# Substitutions in a minibinder against a sulfocyanin-like protein

The target was a bacterial sulfocyanin-like C-terminal domain-containing protein.

Target sequence: MKKKSLLISVLASTALIACGGGEPAQTSDSPGSSGPAAAPAAAPPPATGEMTMPSWFQVDNEARTVSMTITAGSTNANNYWNFNGATKGAMTITVPEGYAVTIELVNDDPIMAHSLGISTETSSFSGAPEPVPAFPGAMTSNPSSMMESTMPGQRETIQFTVDQAGNYSMVCYIAGHALTGMWVYFNVSADGLVGVQQ

Starting binder sequence: RNLSDEELEEKISNPLEVLIMVMAEFYDPGGGPGSKTEREYLDLLDEFAAFLASMSPRAERIVRRIYPRHRRELRRALRRVARARR

Backbone model:
């Protein structure tokens, strides 16, 4: 068996070179290493569709919980590199601030590993984004690994609390996936809004 | 479920193309700390191609047919990056 962690480590190290700071704040050619990218600068995504409760999205306001099933490769859109058929922010998931969130990631891609994390970065991603979850626990295991993340036919469940309102993204951290569109918007509402827009 | 041969070829070729793009974007021919050489990137692409080939006999035949071109594309892209730095 080949050294499986070598592929993971090497691409993750490469990601340290490609900071997502490609805007005017980038004054040197140094790779942005860095800690201060915590808050996204991006404006909230526009609300473009009717707020719905799809069958994969469940809310319990008494328990203050949201649960959802996210299928990587739900359709063949973007070579199966999609969340529930959506790419490039074409879906917005909104959960109320203070709720506990459970996400089951299901990988229906016949070939490719995928992962899922909630990121403070939105709409613009490096080719190998650093897997730093916006909330503790909001990241699947081995999220950058092409060989040890959520493999074809596997499922993985994460649970976390969304204790800071704001605009985030749901992102696959496998190299190149977010850059080529495997991400959707994930908003945490201070106003109690909840549901899915497409 | 059963992908056609054309669909499976696209499903295999696309992640190779995307990985090549990311490697070329990250390649630092100056060799700073944590950087990788051209050889190391080619070896990583070889390992990923071997992983793809291991998924089925159909995948193996496809990888054997298309991978030599992808490997040449990576080397060419990395060398273009190196020449632009000079």
């Amino acid at each position: 068996m080949k050294k499986k962690s070598l592929l993971i480590s090497v691409l993750a190290s490469t990601a340290l070179i490609a900071c997502g700071g490609g805007e005017p704040a980038q004054t040197s050619d140094s790779p942005g290493s860095s800690g201060p990218a915590a808050a996204p600068a991006a404006a909230p995504p526009p609300a473009t569709g009717e707020m719905t409760m799809p069958s994969w999205f469940q809310v319990d306001n008494e328990a203050r919980t949201v649960s959802m099933t996210i299928t990587a490769g739900s359709t063949n859109a973007n070579n199966y590199w999609n969340f529930n058929g959506a790419t490039k922010g074409a879906m917005t998931i909104t959960v109320p601030e203070g709720y506990a969130v459970t996400i089951e990631l299901v990988n229906d891609d016949p070939i490719m590993a995928h992962s899922l994390g909630i990121s403070t970065e939105t709409s613009s991603f490096s080719g190998a984004p650093e897997p730093v979850p916006a909330f503790p626990g909001a990241m699947t295991s081995n999220p950058s690994s092409m060989m040890e993340s959520t493999m074809p036919g596997q499922r993985e469940t994460i649970q976390f609390t969304v204790d800071q309102a704001g605009n985030y993204s749901m992102v696959c951290y496998i190299a190149g996936h977010a850059l080529t569109g495997m991400w959707v918007y994930f908003n945490v509402s201070a106003d109690g809004l909840v549901g899915v827009q497409q | 479920r059963n992908l056609s041969d054309e669909e499976l070829e696209e499903k295999i070729s696309n992640p190779l193309e995307v990985l090549i793009m990311v490697m070329a974007e990250f390649y630092d021919p100056g060799g700073g700390p944590g950087s990788k050489t051209e050889r190391e990137y080619l070896d990583l692409l070889d390992e990923f191609a071997a992983f793809l080939a291991s998924m089925s006999p159909r995948a193996e035949r496809i990888v054997r047919r298309i991978y030599p071109r992808h490997r040449r594309e990576l080397r060419r892209a990395l060398r273009r990056v190196a020449r632009a730095r000079r």

All structures and binding effects described here were predicted by computation, and none was measured.

## Phe26→Tyr, Leu44→Met and Phe51→Leu

The first design combined Phe26→Tyr in the binder's helix 1 with Leu44→Met and Phe51→Leu in helix 2, and predicted binding was much weaker. Originally, Phe26 lay against target Thr14, Gly127 and Ala128, Leu44 against target Val10, and Phe51 against target Met147. Although chemically conservative, the substitutions altered all these contacts at once. No reliable complex emerged, so the loss could not be traced to any one of them.

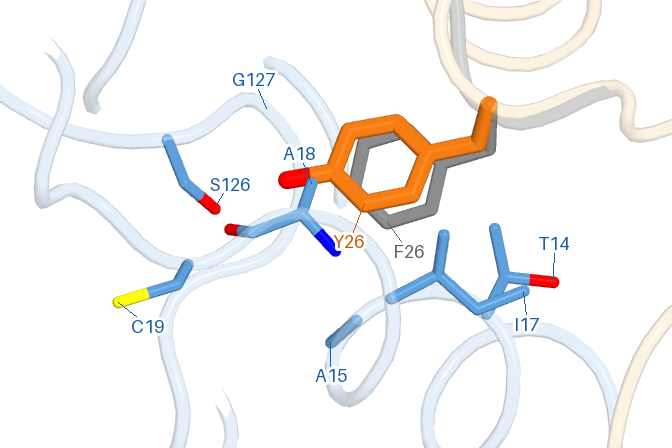
Phe26→Tyr overlaid on the parent pose near target Thr14 and Gly127, with the old side chain gray, the new one orange and target residues blue. In every panel, a dashed line is a polar contact in that particular model; the text counts only contacts that most of the models share.

## Asn14→Asp, Val18→Ile and Phe51→Trp

Together, Asn14→Asp, Val18→Ile and Phe51→Trp were predicted to be severely damaging. In helix 1, Asn14 had hydrogen-bonded to target Asn79, while Val18 sat against target Trp81, Gly176 and Thr180. The new charge, or the extra bulk at positions 18 and 51, may have fitted poorly, but the binder's placement was too uncertain to tell.

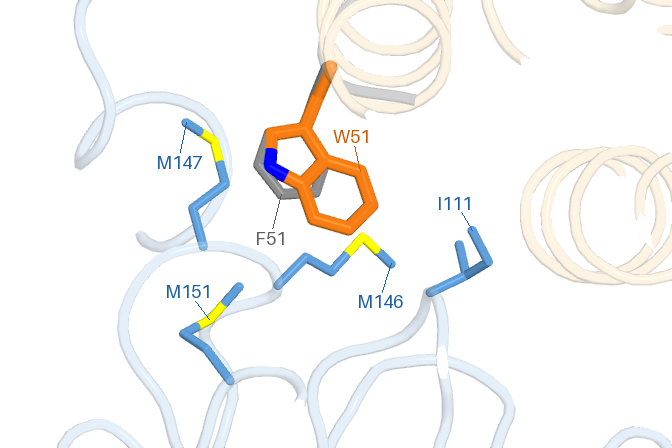
Phe51→Trp overlaid on the parent pose beside target Ile111, Met146, Met147 and Met151.

## Val22→Leu

With Val22→Leu alone, the binder was predicted to bind far more weakly. Val22, in helix 1, had rested on target Gly127, and the leucine design had no dependable binding position. Because glycine lets a partner come close to the backbone, there may have been little room for a longer side chain.

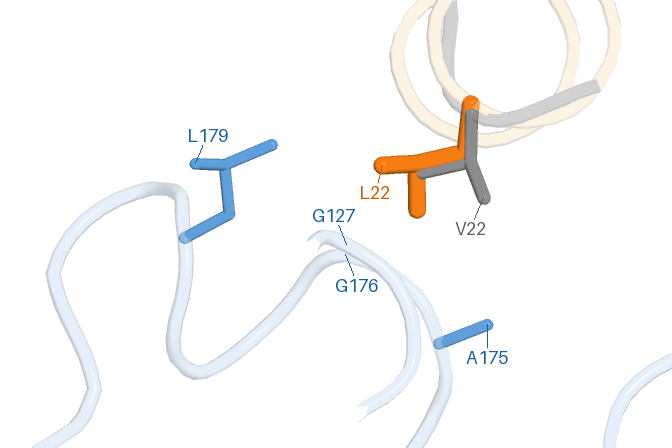
Val22→Leu superimposed on the parent pose near target Gly127, Ala175, Gly176 and Leu179.

## Lys36→His

The loop substitution Lys36→His made predicted binding stronger. Lysine had touched target Val10 and hydrogen-bonded to its backbone. Histidine bonded instead to the backbone of target Ser9 and lay against target Val10, Leu11 and Ala12. Its compact, usually neutral ring may have suited this largely nonpolar stretch better than a flexible, charged chain. This design replaced the starting binder as the parent sequence.

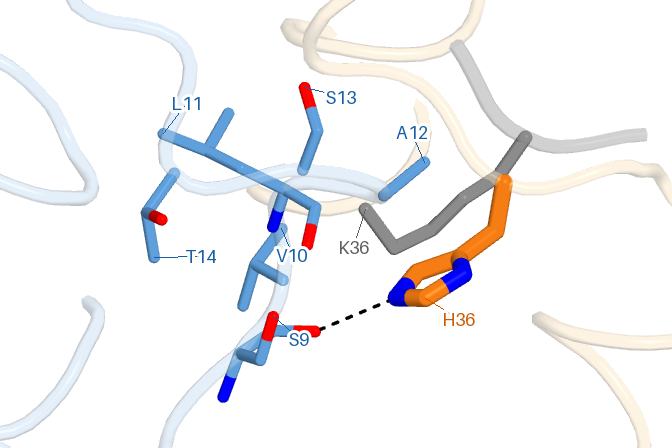
Lys36→His beside target Ser9, Val10, Leu11 and Ala12.

## Phe48→Tyr

The predicted effect of Phe48→Tyr in helix 2 was strongly negative. Phe48 had contacted target Met112 and Met146, whose flexible, sulfur-containing side chains generally pair well with aromatic rings. With a hydroxyl added, no trustworthy complex was obtained in this background, and the old contacts did not explain why.

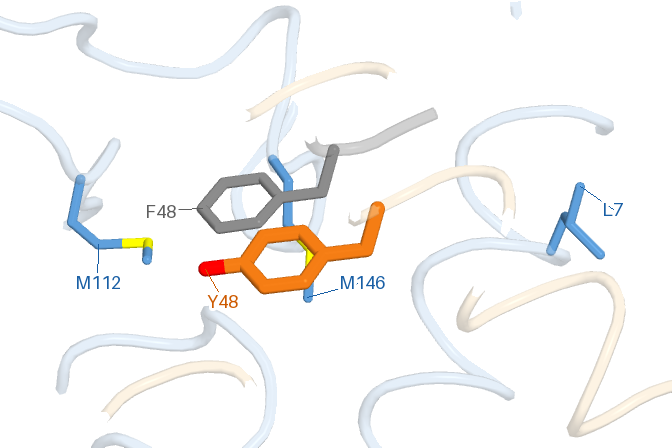
Phe48→Tyr with target Leu7, Met112 and Met146.

## Lys11→His, Asn14→Ala and Glu47→Arg

A design carrying Lys11→His, Asn14→Ala and Glu47→Arg was predicted to bind more weakly. Lys11, in helix 1, had formed a salt bridge with target Asp109. Histidine hydrogen-bonded to target Asn79 and Asp109 but lost that charge pairing and the contact with target Pro110. Ala14 gave up the hydrogen bond to target Asn79, and position 47 in helix 2 traded target Leu7 for Leu11 as the binder shifted. The missing salt bridge was one plausible cause.

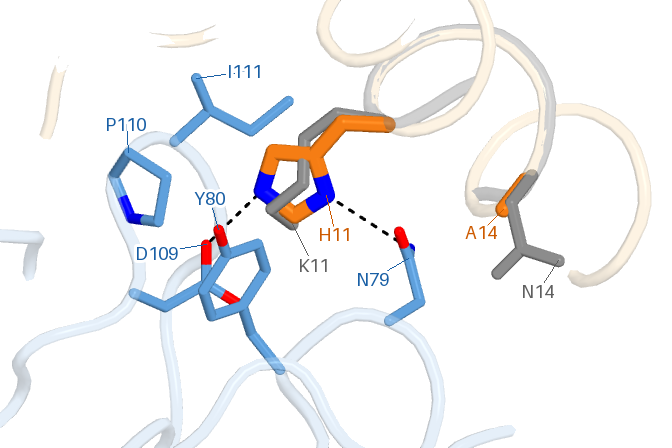
Lys11→His and Asn14→Ala near target Asn79, Tyr80 and Asp109, with the old binder overlaid on the new pose.

## Leu8→Ala

Predicted binding was far weaker after Leu8→Ala in helix 1. Leu8 had made a hydrophobic contact with target Ile111, and the trimmed binder could not be placed reliably. Alanine's methyl group was probably too short to cover the isoleucine.

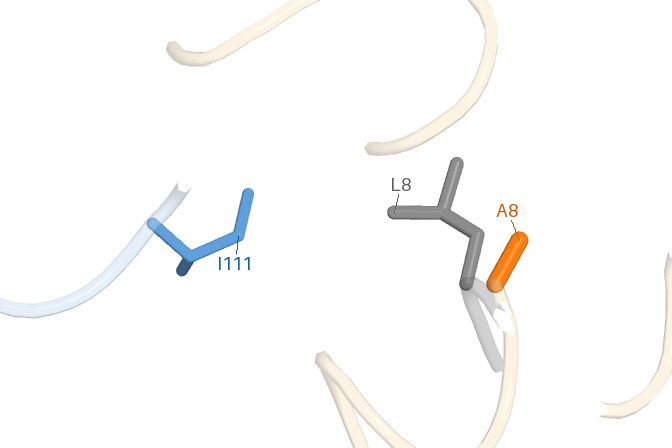
Leu8→Ala overlaid on the parent pose beside target Ile111.

## Phe48→Tyr, Met55→Arg and Glu60→Ala

Combining Phe48→Tyr with Met55→Arg and Glu60→Ala was predicted to be advantageous. Tyr48 kept the contacts with target Met112 and Met146 and added target Ile8. Arg55, in helix 2, leaned on target Ile111 as methionine had, while position 60 in helix 3 had no lasting target contact before or after.

Since tyrosine alone had been damaging in the predictions, its effect evidently depended on one or both companions. Both made the binder's net charge more positive, although the contacts revealed no mechanism. This design became the parent sequence.

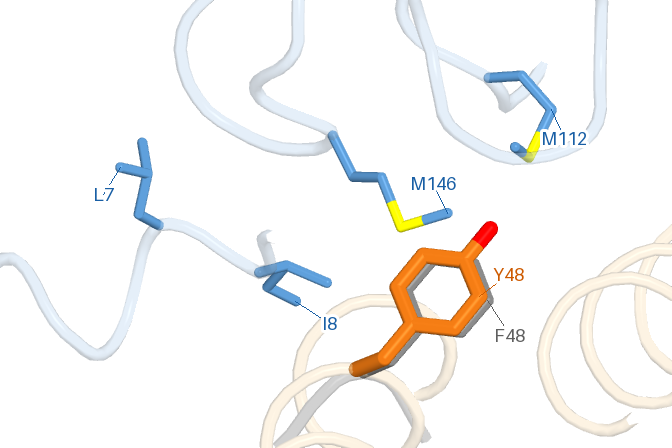
Phe48→Tyr among target Leu7, Ile8, Met112 and Met146.

## Met21→Pro

Met21→Pro was predicted to be tolerated, with no clear gain. Met21 had only grazed target Leu179, and proline made no persistent contact. Elsewhere, binder Lys11 reached target Met112, and binder Tyr41 exchanged its packing and hydrogen bond with target Val10 for contact with target Leu11. Proline often disrupts helices, but showed no net cost at this peripheral site in helix 1. The parent sequence was kept.

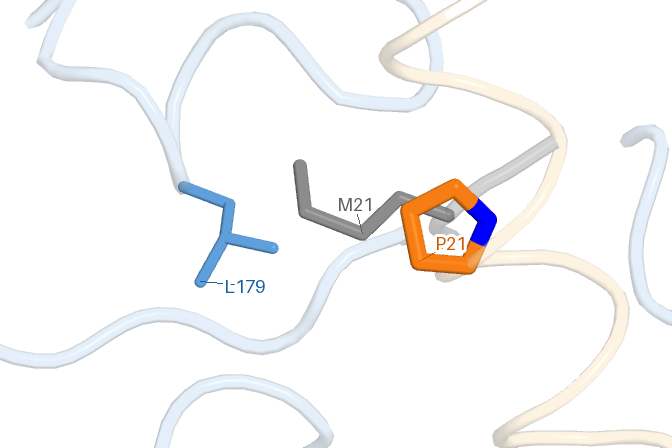
Met21→Pro near target Leu179.

## Met21→Glu, Glu47→Val and Phe51→His

The set of Met21→Glu, Glu47→Val and Phe51→His had a large negative predicted effect. In the parent sequence, Glu47 touched target Leu6, and Phe51 lay against target Met147 and Met151. A more polar ring beside those methionines, or a charge near target Leu179, could have been unfavorable, but there was no credible complex in which to check.

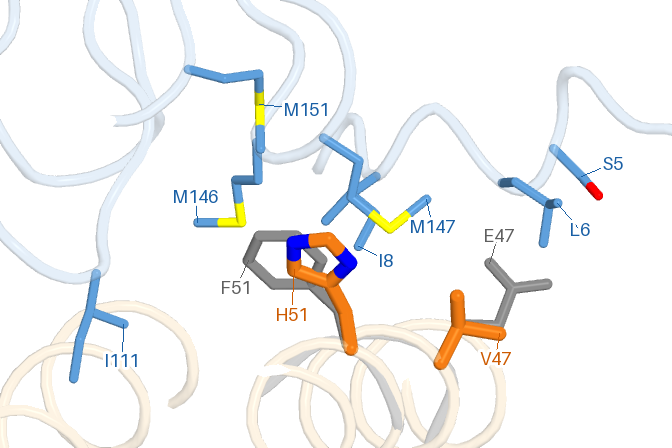
Phe51→His and Glu47→Val overlaid on the parent pose near target Leu6, Met147 and Met151.

## Glu47→Trp

On its own, Glu47→Trp was predicted to be highly damaging. Glutamate had sat against target Leu6, whereas the tryptophan design found no well-defined placement. Nonpolar surroundings evidently did not guarantee a home for a large ring. Either crowding or the loss of the negative charge may have mattered.

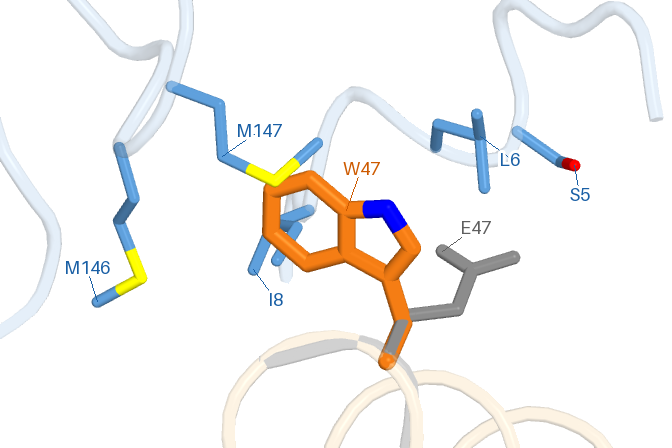
Glu47→Trp superimposed on the parent pose near target Leu6, Ile8, Met146 and Met147.

## Arg1→Met, Pro15→Ala and Phe26→Leu

With Arg1→Met, Pro15→Ala and Phe26→Leu, the binder was predicted to bind more tightly. At its N-terminus, Arg1 had contacted target Tyr80 and formed a salt bridge with target Asp108, while Met1 merely brushed target Pro110. Ala15 preserved proline's contacts with target Trp81 and Met112. Leu26 only skimmed target Thr14 and Ala128, where phenylalanine had covered target Val10, Leu11, Gly127 and Ala128.

The gains lay elsewhere: binder Leu3 met target Pro110, and binder Lys11 added a backbone hydrogen bond to target Asn79 and contact with target Met112. Some other contacts with target Val10 and Ala12 disappeared. Replacing proline may have let helix 1 settle better, though no substitution was tested separately. All three entered the parent sequence.

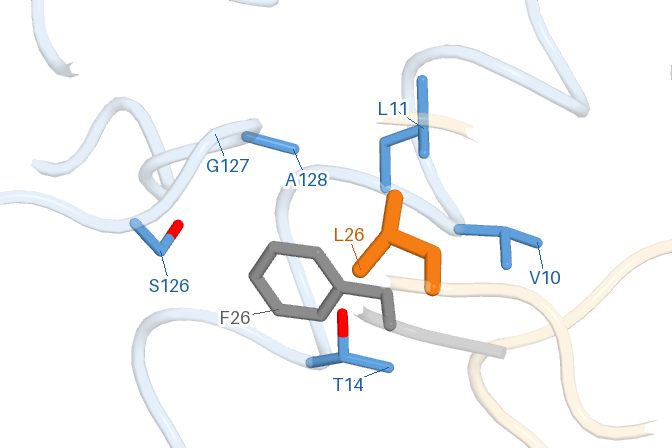
Phe26→Leu with target Val10, Leu11, Thr14, Gly127 and Ala128.

## Met21→Asn, Gly34→Trp and His36→Ile

Met21→Asn, Gly34→Trp and His36→Ile left predicted binding about the same. Asn21 and the loop residue Trp34 lost their predecessors' faint contacts with target Leu179 and Thr14, respectively. Ile36 retained target Val10 and added target Leu11. The extra hydrophobic surface brought no evident benefit, and the design was not carried forward.

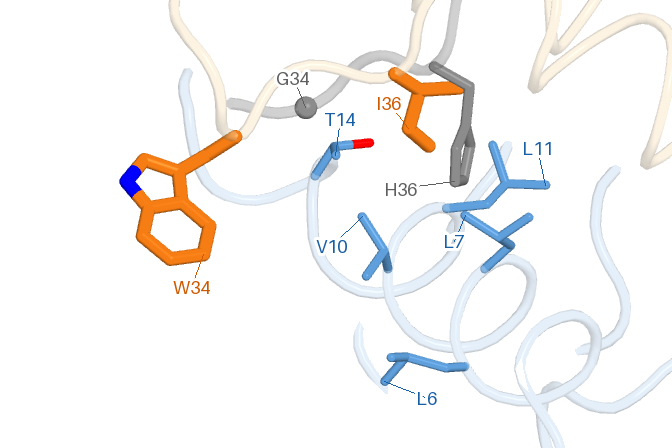
His36→Ile and Gly34→Trp near target Val10, Leu11 and Thr14.

## His36→Leu

The predicted effect of His36→Leu was neutral. Leucine rested on target Val10 just as histidine did, suggesting that this contact did not require a ring or a polar group. The parent sequence kept histidine.

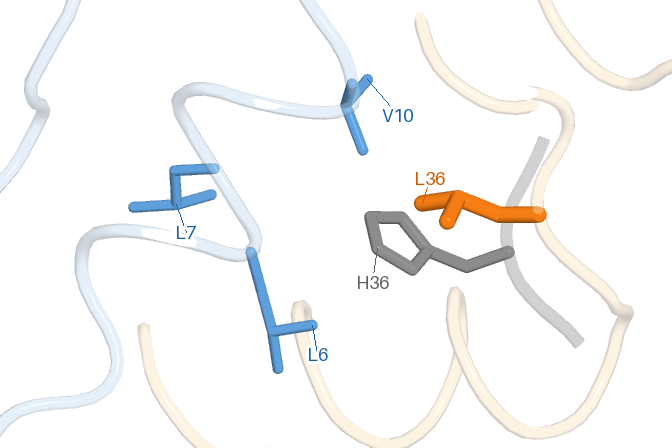
His36→Leu beside target Leu6, Leu7 and Val10.

## His36→Glu

His36→Glu was also predicted to be tolerated, without improvement. Glutamate lost the contact with target Val10, but the binder shifted, bringing its Met23 and Leu26 onto target Leu6 and its Glu40 onto target Leu7. These contacts may have offset the loss. The parent sequence was unchanged.

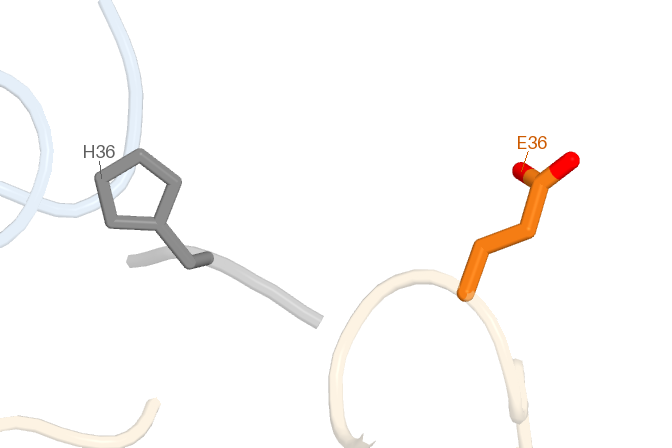
His36→Glu with the old binder overlaid on the new pose and no target residue near enough to draw.

## Asn14→Gly, Phe51→His and Arg55→Gly

Predicted binding became much weaker with Asn14→Gly, Phe51→His and Arg55→Gly. Position 14 stayed in marginal contact with target Asn79. His51 held target Met147 but lost target Met151, and Gly55 no longer reached target Ile111. Reduced nonpolar packing probably contributed, and the glycines may also have loosened helices 1 and 2.

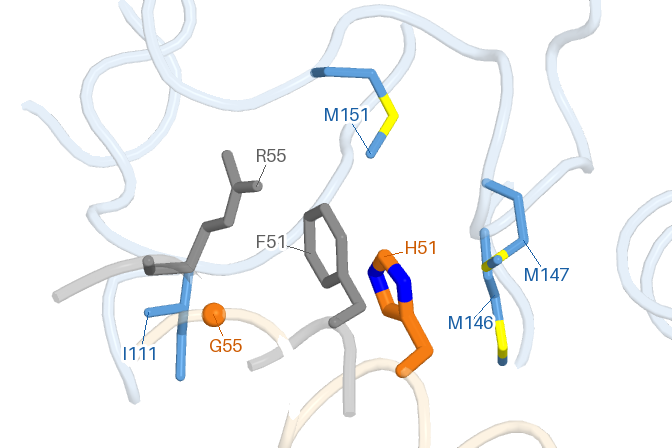
Phe51→His and Arg55→Gly with target Ile111, Met146, Met147 and Met151.

## Leu3→Tyr, Asn14→Gln and Met23→Ser

The design with Leu3→Tyr, Asn14→Gln and Met23→Ser was predicted to bind far more weakly. In the N-terminal loop, Tyr3 kept target Tyr80 and Pro110, reached target Ile111 and hydrogen-bonded to target Asp109. Gln14 bonded to target Asn79 and touched target Trp81, while position 23 in helix 1 still made no lasting contact.

However, binder Lys11 lost a backbone hydrogen bond to target Asn79 and its contact with target Pro110, and binder Ala15 parted from target Trp81. The larger residues may have gained their interactions by displacing more valuable ones.

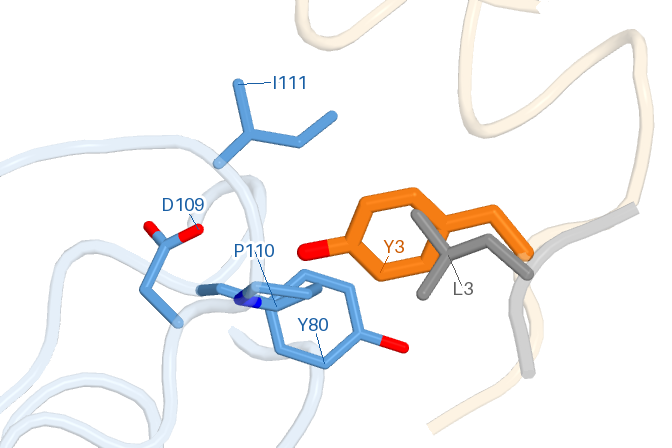
Leu3→Tyr beside target Tyr80, Asp109, Pro110 and Ile111.

## Glu10→Gln, Lys11→Asn and Phe51→Ala

For Glu10→Gln, Lys11→Asn and Phe51→Ala, the predicted effect was negative. Position 10, in helix 1, only brushed target Asn79 before and after. The short, neutral Asn11 still touched target Asn79 and Tyr80 but lacked lysine's hydrogen bonds, salt bridge and wider packing. Ala51 contacted target Met146 and Met147, giving up Met151.

The binder also moved, exchanging several contacts and drawing its Ala15 and Leu52 away from target Met112. Losing lysine's reach and charge was again a plausible cause, though inseparable from losing the ring at position 51.

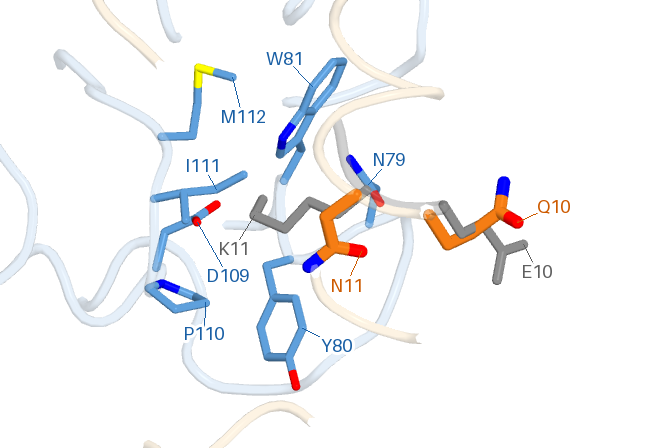
Lys11→Asn and Glu10→Gln near target Asn79, Tyr80, Asp109 and Met112.

## The resulting design and what the target wants

The best design carried Arg1→Met, Pro15→Ala, Phe26→Leu, Lys36→His, Phe48→Tyr, Met55→Arg and Glu60→Ala. Its interface was modelled with confidence, and its predicted binding was much stronger than the starting binder's.

Final binder sequence: MNLSDEELEEKISNALEVLIMVMAELYDPGGGPGSHTEREYLDLLDEYAAFLASRSPRAARIVRRIYPRHRRELRRALRRVARARR

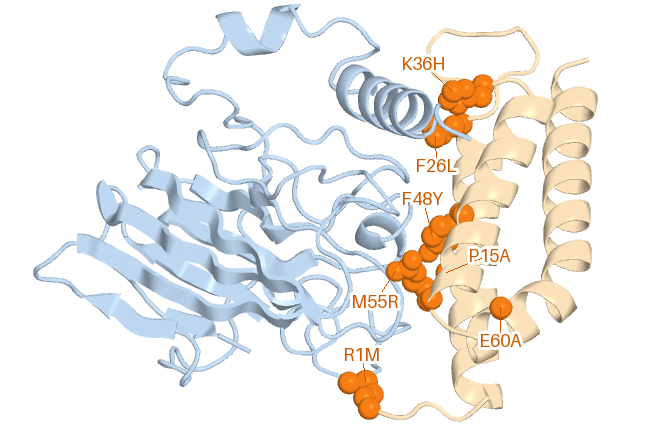
The whole final complex, with the target pale blue, the binder pale orange and side chains that differ from the start as orange spheres.

The predictions favored a long, positive side chain at binder position 11, where lysine paired with target Asp109, hydrogen-bonded to target Asn79 and lay along the neighboring loops. Around it they favored nonpolar packing: binder Leu3 on target Tyr80 and Pro110, and binder Leu8 and Ile12, joined by the long Arg55, on target Ile111. Compact residues suited the rest of this helix 1 face, with Ala15 and Val18 at target Trp81 and Val22 at target Gly127.

The target's methionines were best matched by aromatic and aliphatic groups: binder Leu19 and Tyr48 on target Met146, Phe51 on target Met147 and Met151, and Leu52 on target Met112. Tyr48 was favored only alongside Arg55 and Ala60. Binder positions 21 and 36 accepted varied chemistry in the later parent sequences.

The predictions argued against shortening binder Leu8, enlarging Val22 or placing tryptophan at position 47. Every design replacing Lys11, Asn14 or Phe51 also had weaker predicted binding, although each carried other substitutions. Overall, the predictions favored preserving the contacts around binder Lys11 and the target's methionines over simply adding new ones.